# A minibinder for a Mesorhizobium branching enzyme

The binder covers a surface of strands and loops, where charged and polar side chains lie around a phenylalanine. The target is 1,4-alpha-glucan branching enzyme from an unclassified Mesorhizobium, possibly just one domain of it.

Target sequence: MSEAMTTSNHEVIRAWIEAREGRPAVVAAQGKAATLRVDFGEGDEDLRPIEWEDFFKFLDDNNLAFVHQDMTAEGITSRFNKFVPRE

Starting binder, 68 residues: EITVKVKKRKTKKGKTRVTIFFIDKNGPESQTMTKEDAINFLRVYLALRLSYKEAEERLEELKREINA

Predicted structure:
């Protein structure tokens, strides 16, 4: 019911993120390559907004998939997400 | 086996944010989110990696740290 799902489909990912008022972003750690994040506007972390075109290019170029939960066990819209290597 | 840590901070407006540090198959990772989102994130993350009893115990420990 509240299981996380995995996808690399751009339209599914964009729809999931936008439905939750998120935006595509990247973060760069010191000494590490940049990586993808979803920005929900509630942190003052060093997230840098990017265009959807660049977000999905990065996803494909780095062979990433999107792990996401749609609803929590309490039935509330979930913001759980992370990026993992594709199988 | 499971390496997960949390850190709290306050925003300029006094709201709590939680950074979760965890290790995934592609190495160390961290994410920052609201307290409520962090608890749900941990619940999902631990359930995927531990038995029900172990995940519940670990989640309660982390919740105490978050609420301290």
């Amino acid at each position: 019911m509240s299981e996380a799902m995995t996808t690399s489909n751009h339209e599914v990912i964009r729809a999931w993120i936008e439905a939750r008022e998120g935006r595509p972003a990247v973060v760069a750690a010191q000494g590490k390559a940049a990586t993808l994040r979803v920005d929900f506007g509630e942190g003052d972390e060093d997230l840098r907004p990017i265009e959807w075109e660049d977000f999905f290019k990065f996803l494909d170029d780095n062979n990433l998939a999107f792990v996401h939960q749609d609803m929590t066990a309490e039935g509330i819209t979930s913001r759980f997400n992370k990026f993992v290597p594709r199988e | 086996e499971i390496t997960v840590k949390v850190k709290k901070r306050k925003t300029k407006k006094g709201k709590t944010r939680v950074t979760i540090f965890f290790i995934d198959k592609n190495g160390p990772e961290s994410q920052t989110m609201t307290k409520e989102d962090a608890i749900n994130f941990l619940r999902v993350y631990l359930a995927l990696r531990l038995s029900y009893k172990e995940a519940e115990e670990r989640l309660e420990e982390l919740k105490r740290e978050i609420n301290a």

Every statement about binding rests on scoring predicted interfaces, so structures and outcomes alike are computed, not measured. Each candidate is made from and compared with the current lead, initially the starting binder. Residues are the binder's unless marked as the target's.

## The third strand and first helix

What happens when Gln31Tyr and Asn40Tyr come together? Gln31, on the third strand, hydrogen-bonds to the backbone of target Asn81. Asn40, on the first helix, hydrogen-bonds to target Gln69 and Ser78 and rests against target Thr72.

The candidate ranks far worse, and no reliable binding pose emerges. The rings may be too bulky for these polar sites, though neither swap can be singled out.

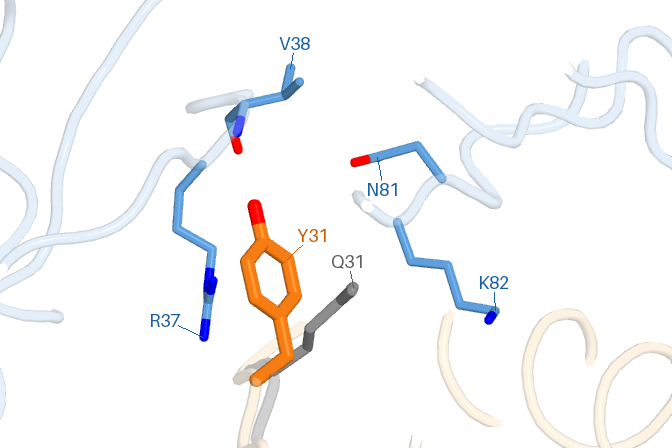
Gln31Tyr laid onto the earlier pose, with the old side chain gray, the new one orange, and target Arg37, Asn81 and Lys82 blue. Throughout, dashed lines are the polar contacts of just the one model drawn; the text goes by what most predictions agree on, which may be fewer bonds.

How does Thr34Pro fare? Thr34, on the third strand, lies against target Glu42.

It ranks better and becomes the current lead. Proline keeps that contact, while Arg17 trades a hydrogen bond to the backbone of target Glu42 for packing against target Asp44. Proline's rigidity may steady the backbone just before the helix.

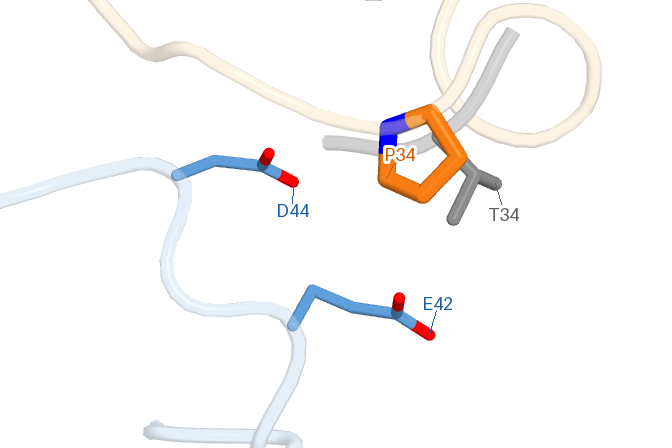
Thr34Pro beside target Glu42 and Asp44.

What about Asp24Gln with Phe41Val? Asp24, in a loop, forms a salt bridge with target Lys82, and Phe41 presses against target Phe80 from the helix.

Predicted binding is greatly reduced, and the binder's placement becomes uncertain. Losing the charge, the aromatic ring or both could be responsible.

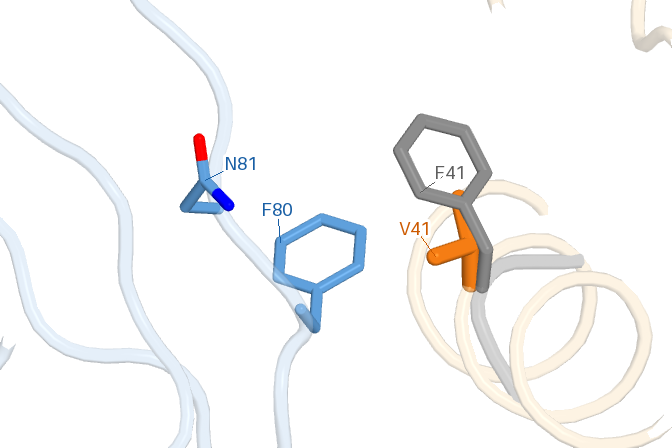
Phe41Val laid onto the earlier pose, near target Phe80 and Asn81.

What does Asn40Asp do at the site formed by target Gln69, Thr72 and Ser78?

It is far inferior by the score. The hydrogen bonds and packing persist, so the contacts do not explain this. Aspartate has asparagine's shape, but its charge may be costly to bury.

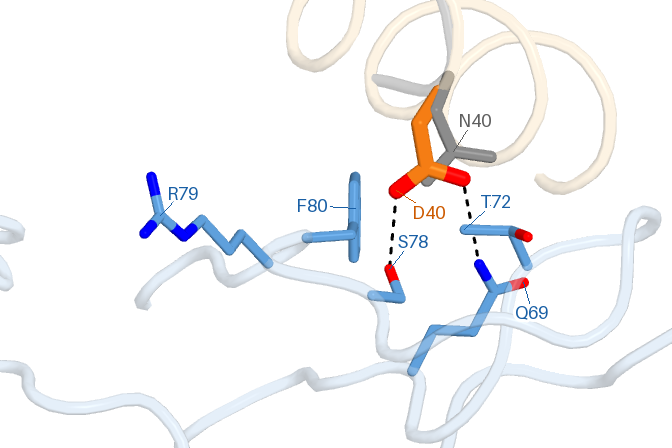
Asn40Asp among target Gln69, Thr72 and Ser78.

How do Glu29Asp and Asn40Ile fare together? One shortens an acid that pairs with target Arg37 in the starting design, and the other replaces the amide bonded to target Gln69 and Ser78.

The pair underperforms badly in silico, without a dependable pose. Isoleucine's side chain cannot hydrogen-bond, a plausible cause, though the shorter acid may contribute.

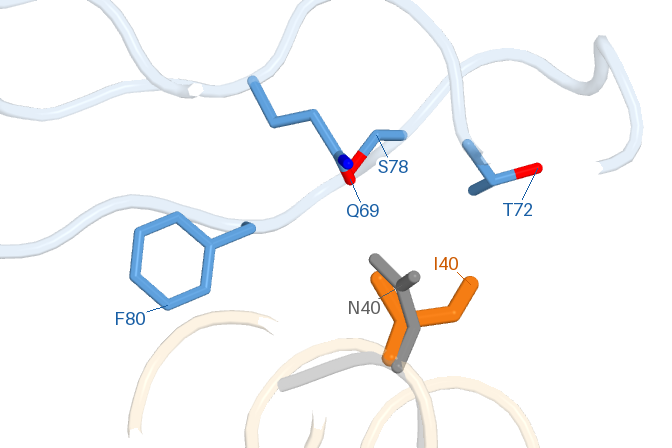
Asn40Ile laid onto the earlier pose, near target Gln69, Thr72 and Ser78.

## Salt bridges and hydrogen bonds

What follows from Asp24Asn alone, at the salt bridge to target Lys82?

The candidate is predicted to bind far worse and cannot be placed with confidence. Since the swap preserves size, the negative charge probably matters.

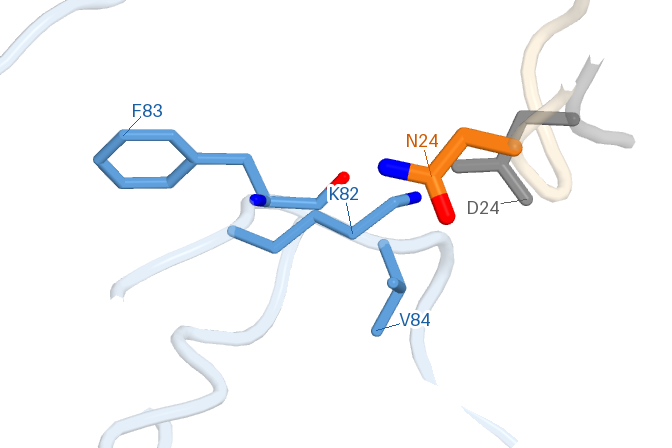
Asp24Asn laid onto the earlier pose, near target Lys82, Phe83 and Val84.

And Asp37Asn? Asp37, on the first helix, lies against target Arg79 and forms a salt bridge with it.

This ranks far worse too, leaving the pose unresolved. A neutral amide is probably a poor substitute for an acid facing arginine.

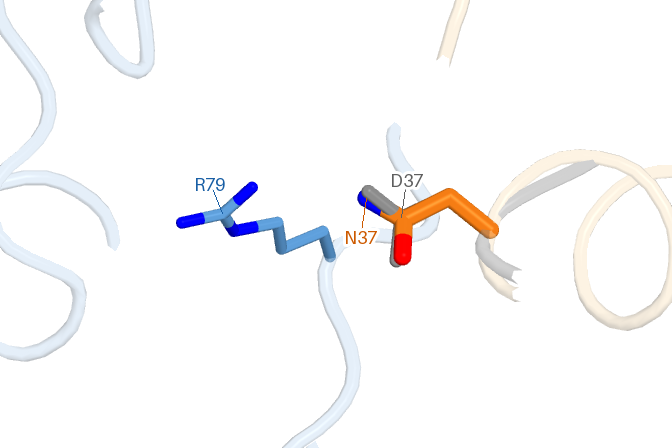
Asp37Asn laid onto the earlier pose, beside target Arg79.

How does Asn40Leu compare, replacing the amide that meets target Gln69, Thr72 and Ser78?

Predicted binding falls sharply, and no trustworthy pose remains. Leucine is similar in size but nonpolar, which suggests that filling the space is not enough.

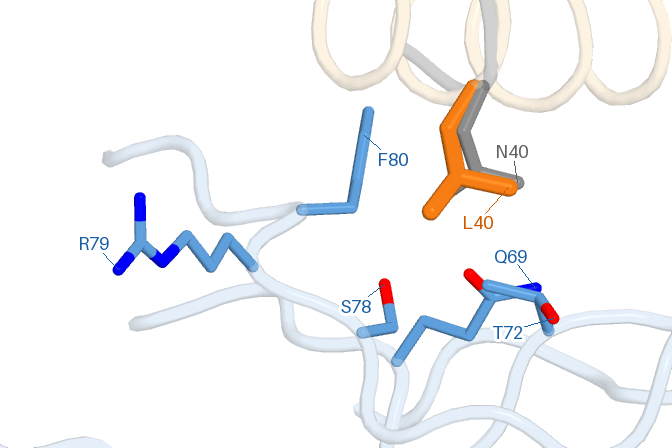
Asn40Leu laid onto the earlier pose, near target Gln69, Thr72 and Ser78.

## Outside the contact surface

What comes of Glu1Gly with Tyr52Glu? Neither Glu1, at the chain's start, nor Tyr52, on the second helix, contacts the target steadily.

The candidate outperforms the current lead in silico, and both swaps are carried forward. Neither new residue makes a steady contact, so the interface offers no explanation, and the credit cannot be divided.

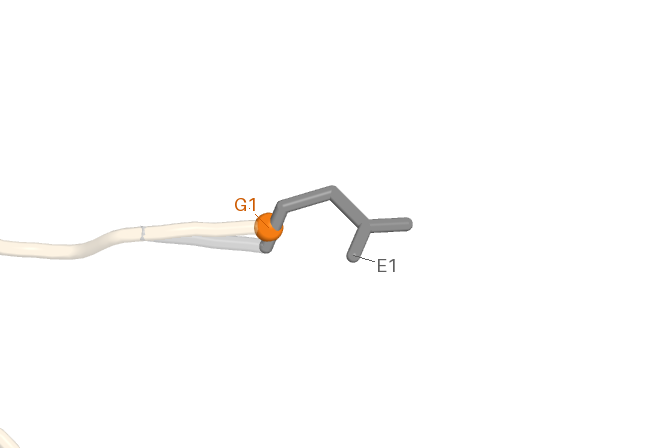
Glu1Gly, with no target residue close enough to draw.

## The helix face and the neighbouring strand

How does Asn40Asp behave in this new background, where Asn40 still meets target Gln69, Thr72 and Ser78?

Again it ranks far worse with the same contacts intact. Taken with the leucine result, this suggests a need for a side chain both polar and neutral.

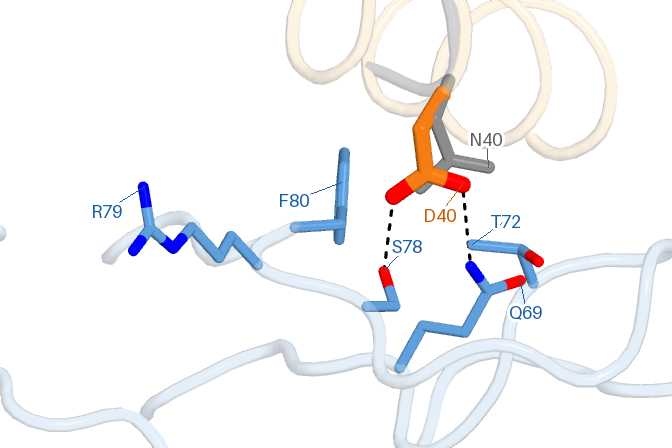
Asn40Asp with target Gln69, Thr72, Ser78, Arg79 and Phe80.

What about Asn26Asp with Phe41Leu? In the current lead, loop residue Asn26 only grazes target Lys32, while Phe41 sits against target Phe80.

The result is far inferior by the score, with no settled pose. Leucine may fail to reproduce the packing between rings, but the added charge could also matter.

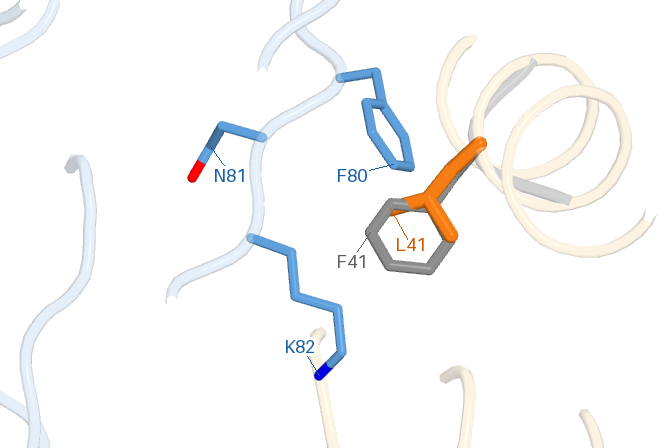
Phe41Leu near target Phe80, Asn81 and Lys82.

What do Gln31Asp and Thr32Arg do to the third strand? Gln31 now leans on target Arg37. Thr32 lies against target Asp44 and Glu45, making a backbone hydrogen bond to the latter.

The candidate ranks worse. Arg32 gains a salt bridge to target Asp44 but loses touch with target Glu45, and Asp31 hardly reaches target Arg37. Arg17 gives up its packing and salt bridge with target Asp44 for a hydrogen bond to the backbone of target Glu42. The new ion pair may simply displace an existing one.

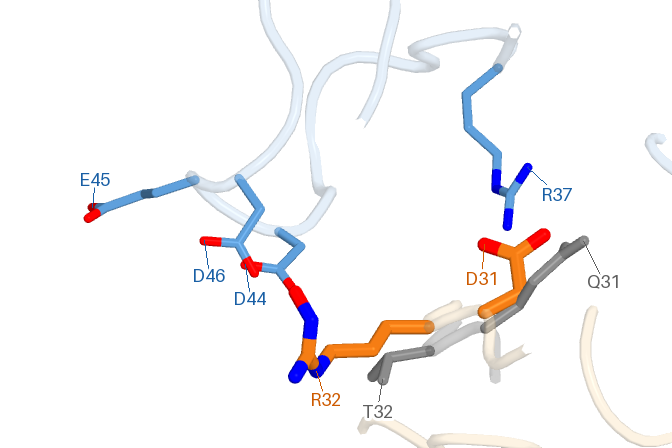
Thr32Arg and Gln31Asp near target Arg37, Asp44 and Glu45.

How does Phe41Ile fare alone, replacing the ring that meets target Phe80?

It is predicted to bind far worse, and its placement is unreliable. Together with the valine and leucine candidates, this suggests that a smaller aliphatic group cannot stand in for the ring.

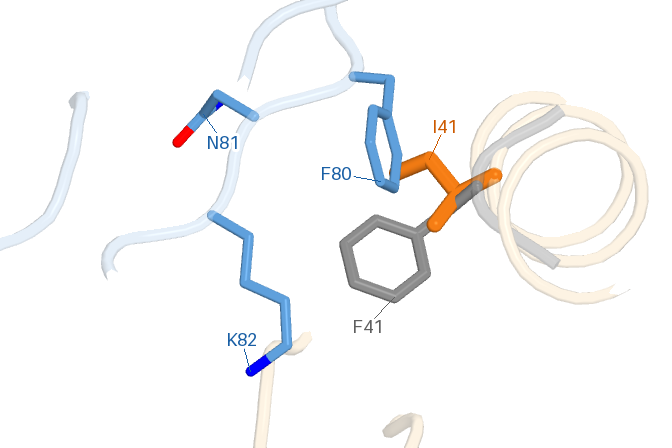
Phe41Ile near target Phe80, Asn81 and Lys82.

What happens with Glu29Pro and Pro34Asp? Glu29 now just brushes target Lys82, and Pro34 rests on target Glu42.

Predicted binding is much reduced, with no convincing pose. Proline at 29 may disrupt the strand's hydrogen bonding, and Asp34 may repel target Glu42; either could suffice.

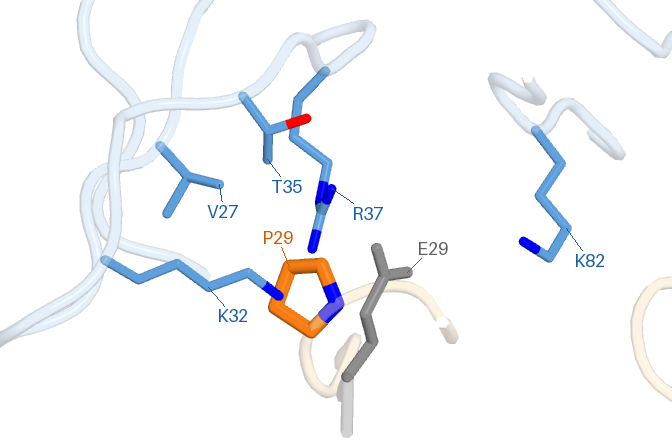
Glu29Pro laid onto the earlier pose, near target Lys32, Arg37 and Lys82.

## Around target Phe80 and Lys82

What does one extra carbon do in Val44Ile? Val44, on the first helix, nestles against target Phe80.

The candidate underperforms by a wide margin in silico. Ile44 touches target Phe80 and Gln69, but Tyr45 loses its contact with target Lys82. The added bulk may nudge the helix out of position.

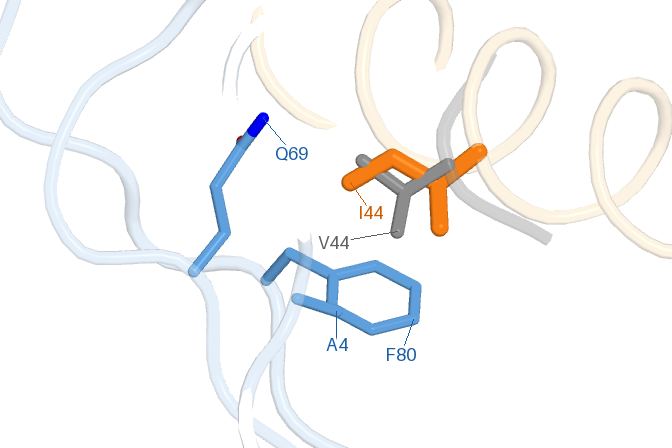
Val44Ile among target Ala4, Gln69 and Phe80.

And Arg49Tyr, further along that helix, where Arg49 has no steady target contact?

Predicted binding improves, making this the current lead. Tyr49 only skims target Lys82, while Gln31 regains its hydrogen bond to the backbone of target Asn81. Removing a positive charge near the lysine may help.

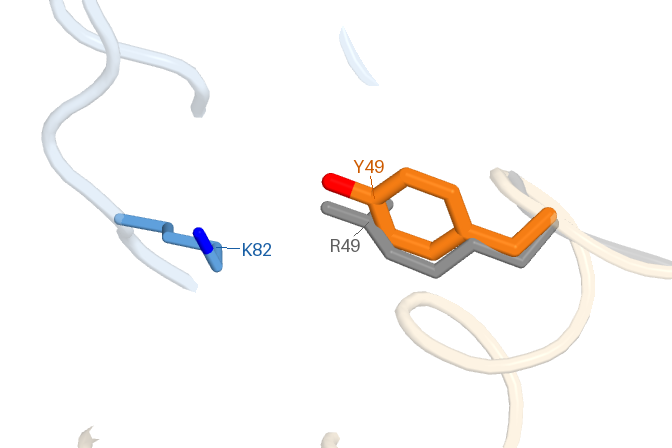
Arg49Tyr beside target Lys82.

How does Phe22Ile compare? Phe22, on the second strand, lies against target Lys82.

Predicted binding is essentially unchanged, and the current lead stays. Ile22 has no steady target contact, and the bond from Gln31 to target Asn81 disappears, so neither lost interaction seems decisive.

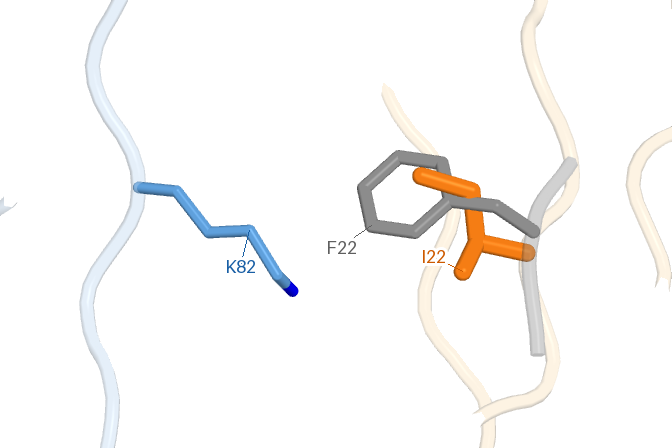
Phe22Ile near target Lys82.

## The whole interface

The best design carries Glu1Gly, Thr34Pro, Arg49Tyr and Tyr52Glu. It ranks far better than the start, and its interface is predicted with confidence.

Final sequence: GITVKVKKRKTKKGKTRVTIFFIDKNGPESQTMPKEDAINFLRVYLALYLSEKEAEERLEELKREINA

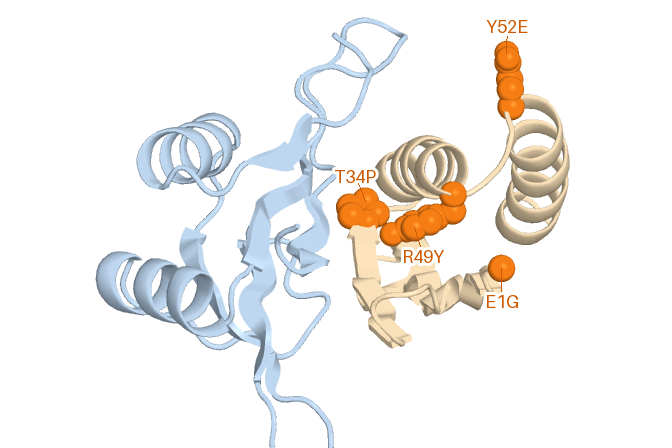
The final complex, with the target pale blue, the binder pale orange, and side chains that differ from the start as orange spheres.

The predictions favor acids at binder positions 24 and 37, facing target Lys82 and Arg79, and a neutral amide at 40, bonded to target Gln69 and Ser78. Against target Phe80, they favor an aromatic ring at 41 and a compact valine at 44. Proline at 34 and tyrosine at 49 each improve the ranking, while Arg17 and Thr32 meet the target's acidic loop, and position 22 tolerates isoleucine.

They argue against neutralizing either aspartate, putting an acid or a hydrophobic group at 40, trading the ring at 41 for an aliphatic side chain, enlarging Val44, or placing aspartate and arginine together at 31 and 32.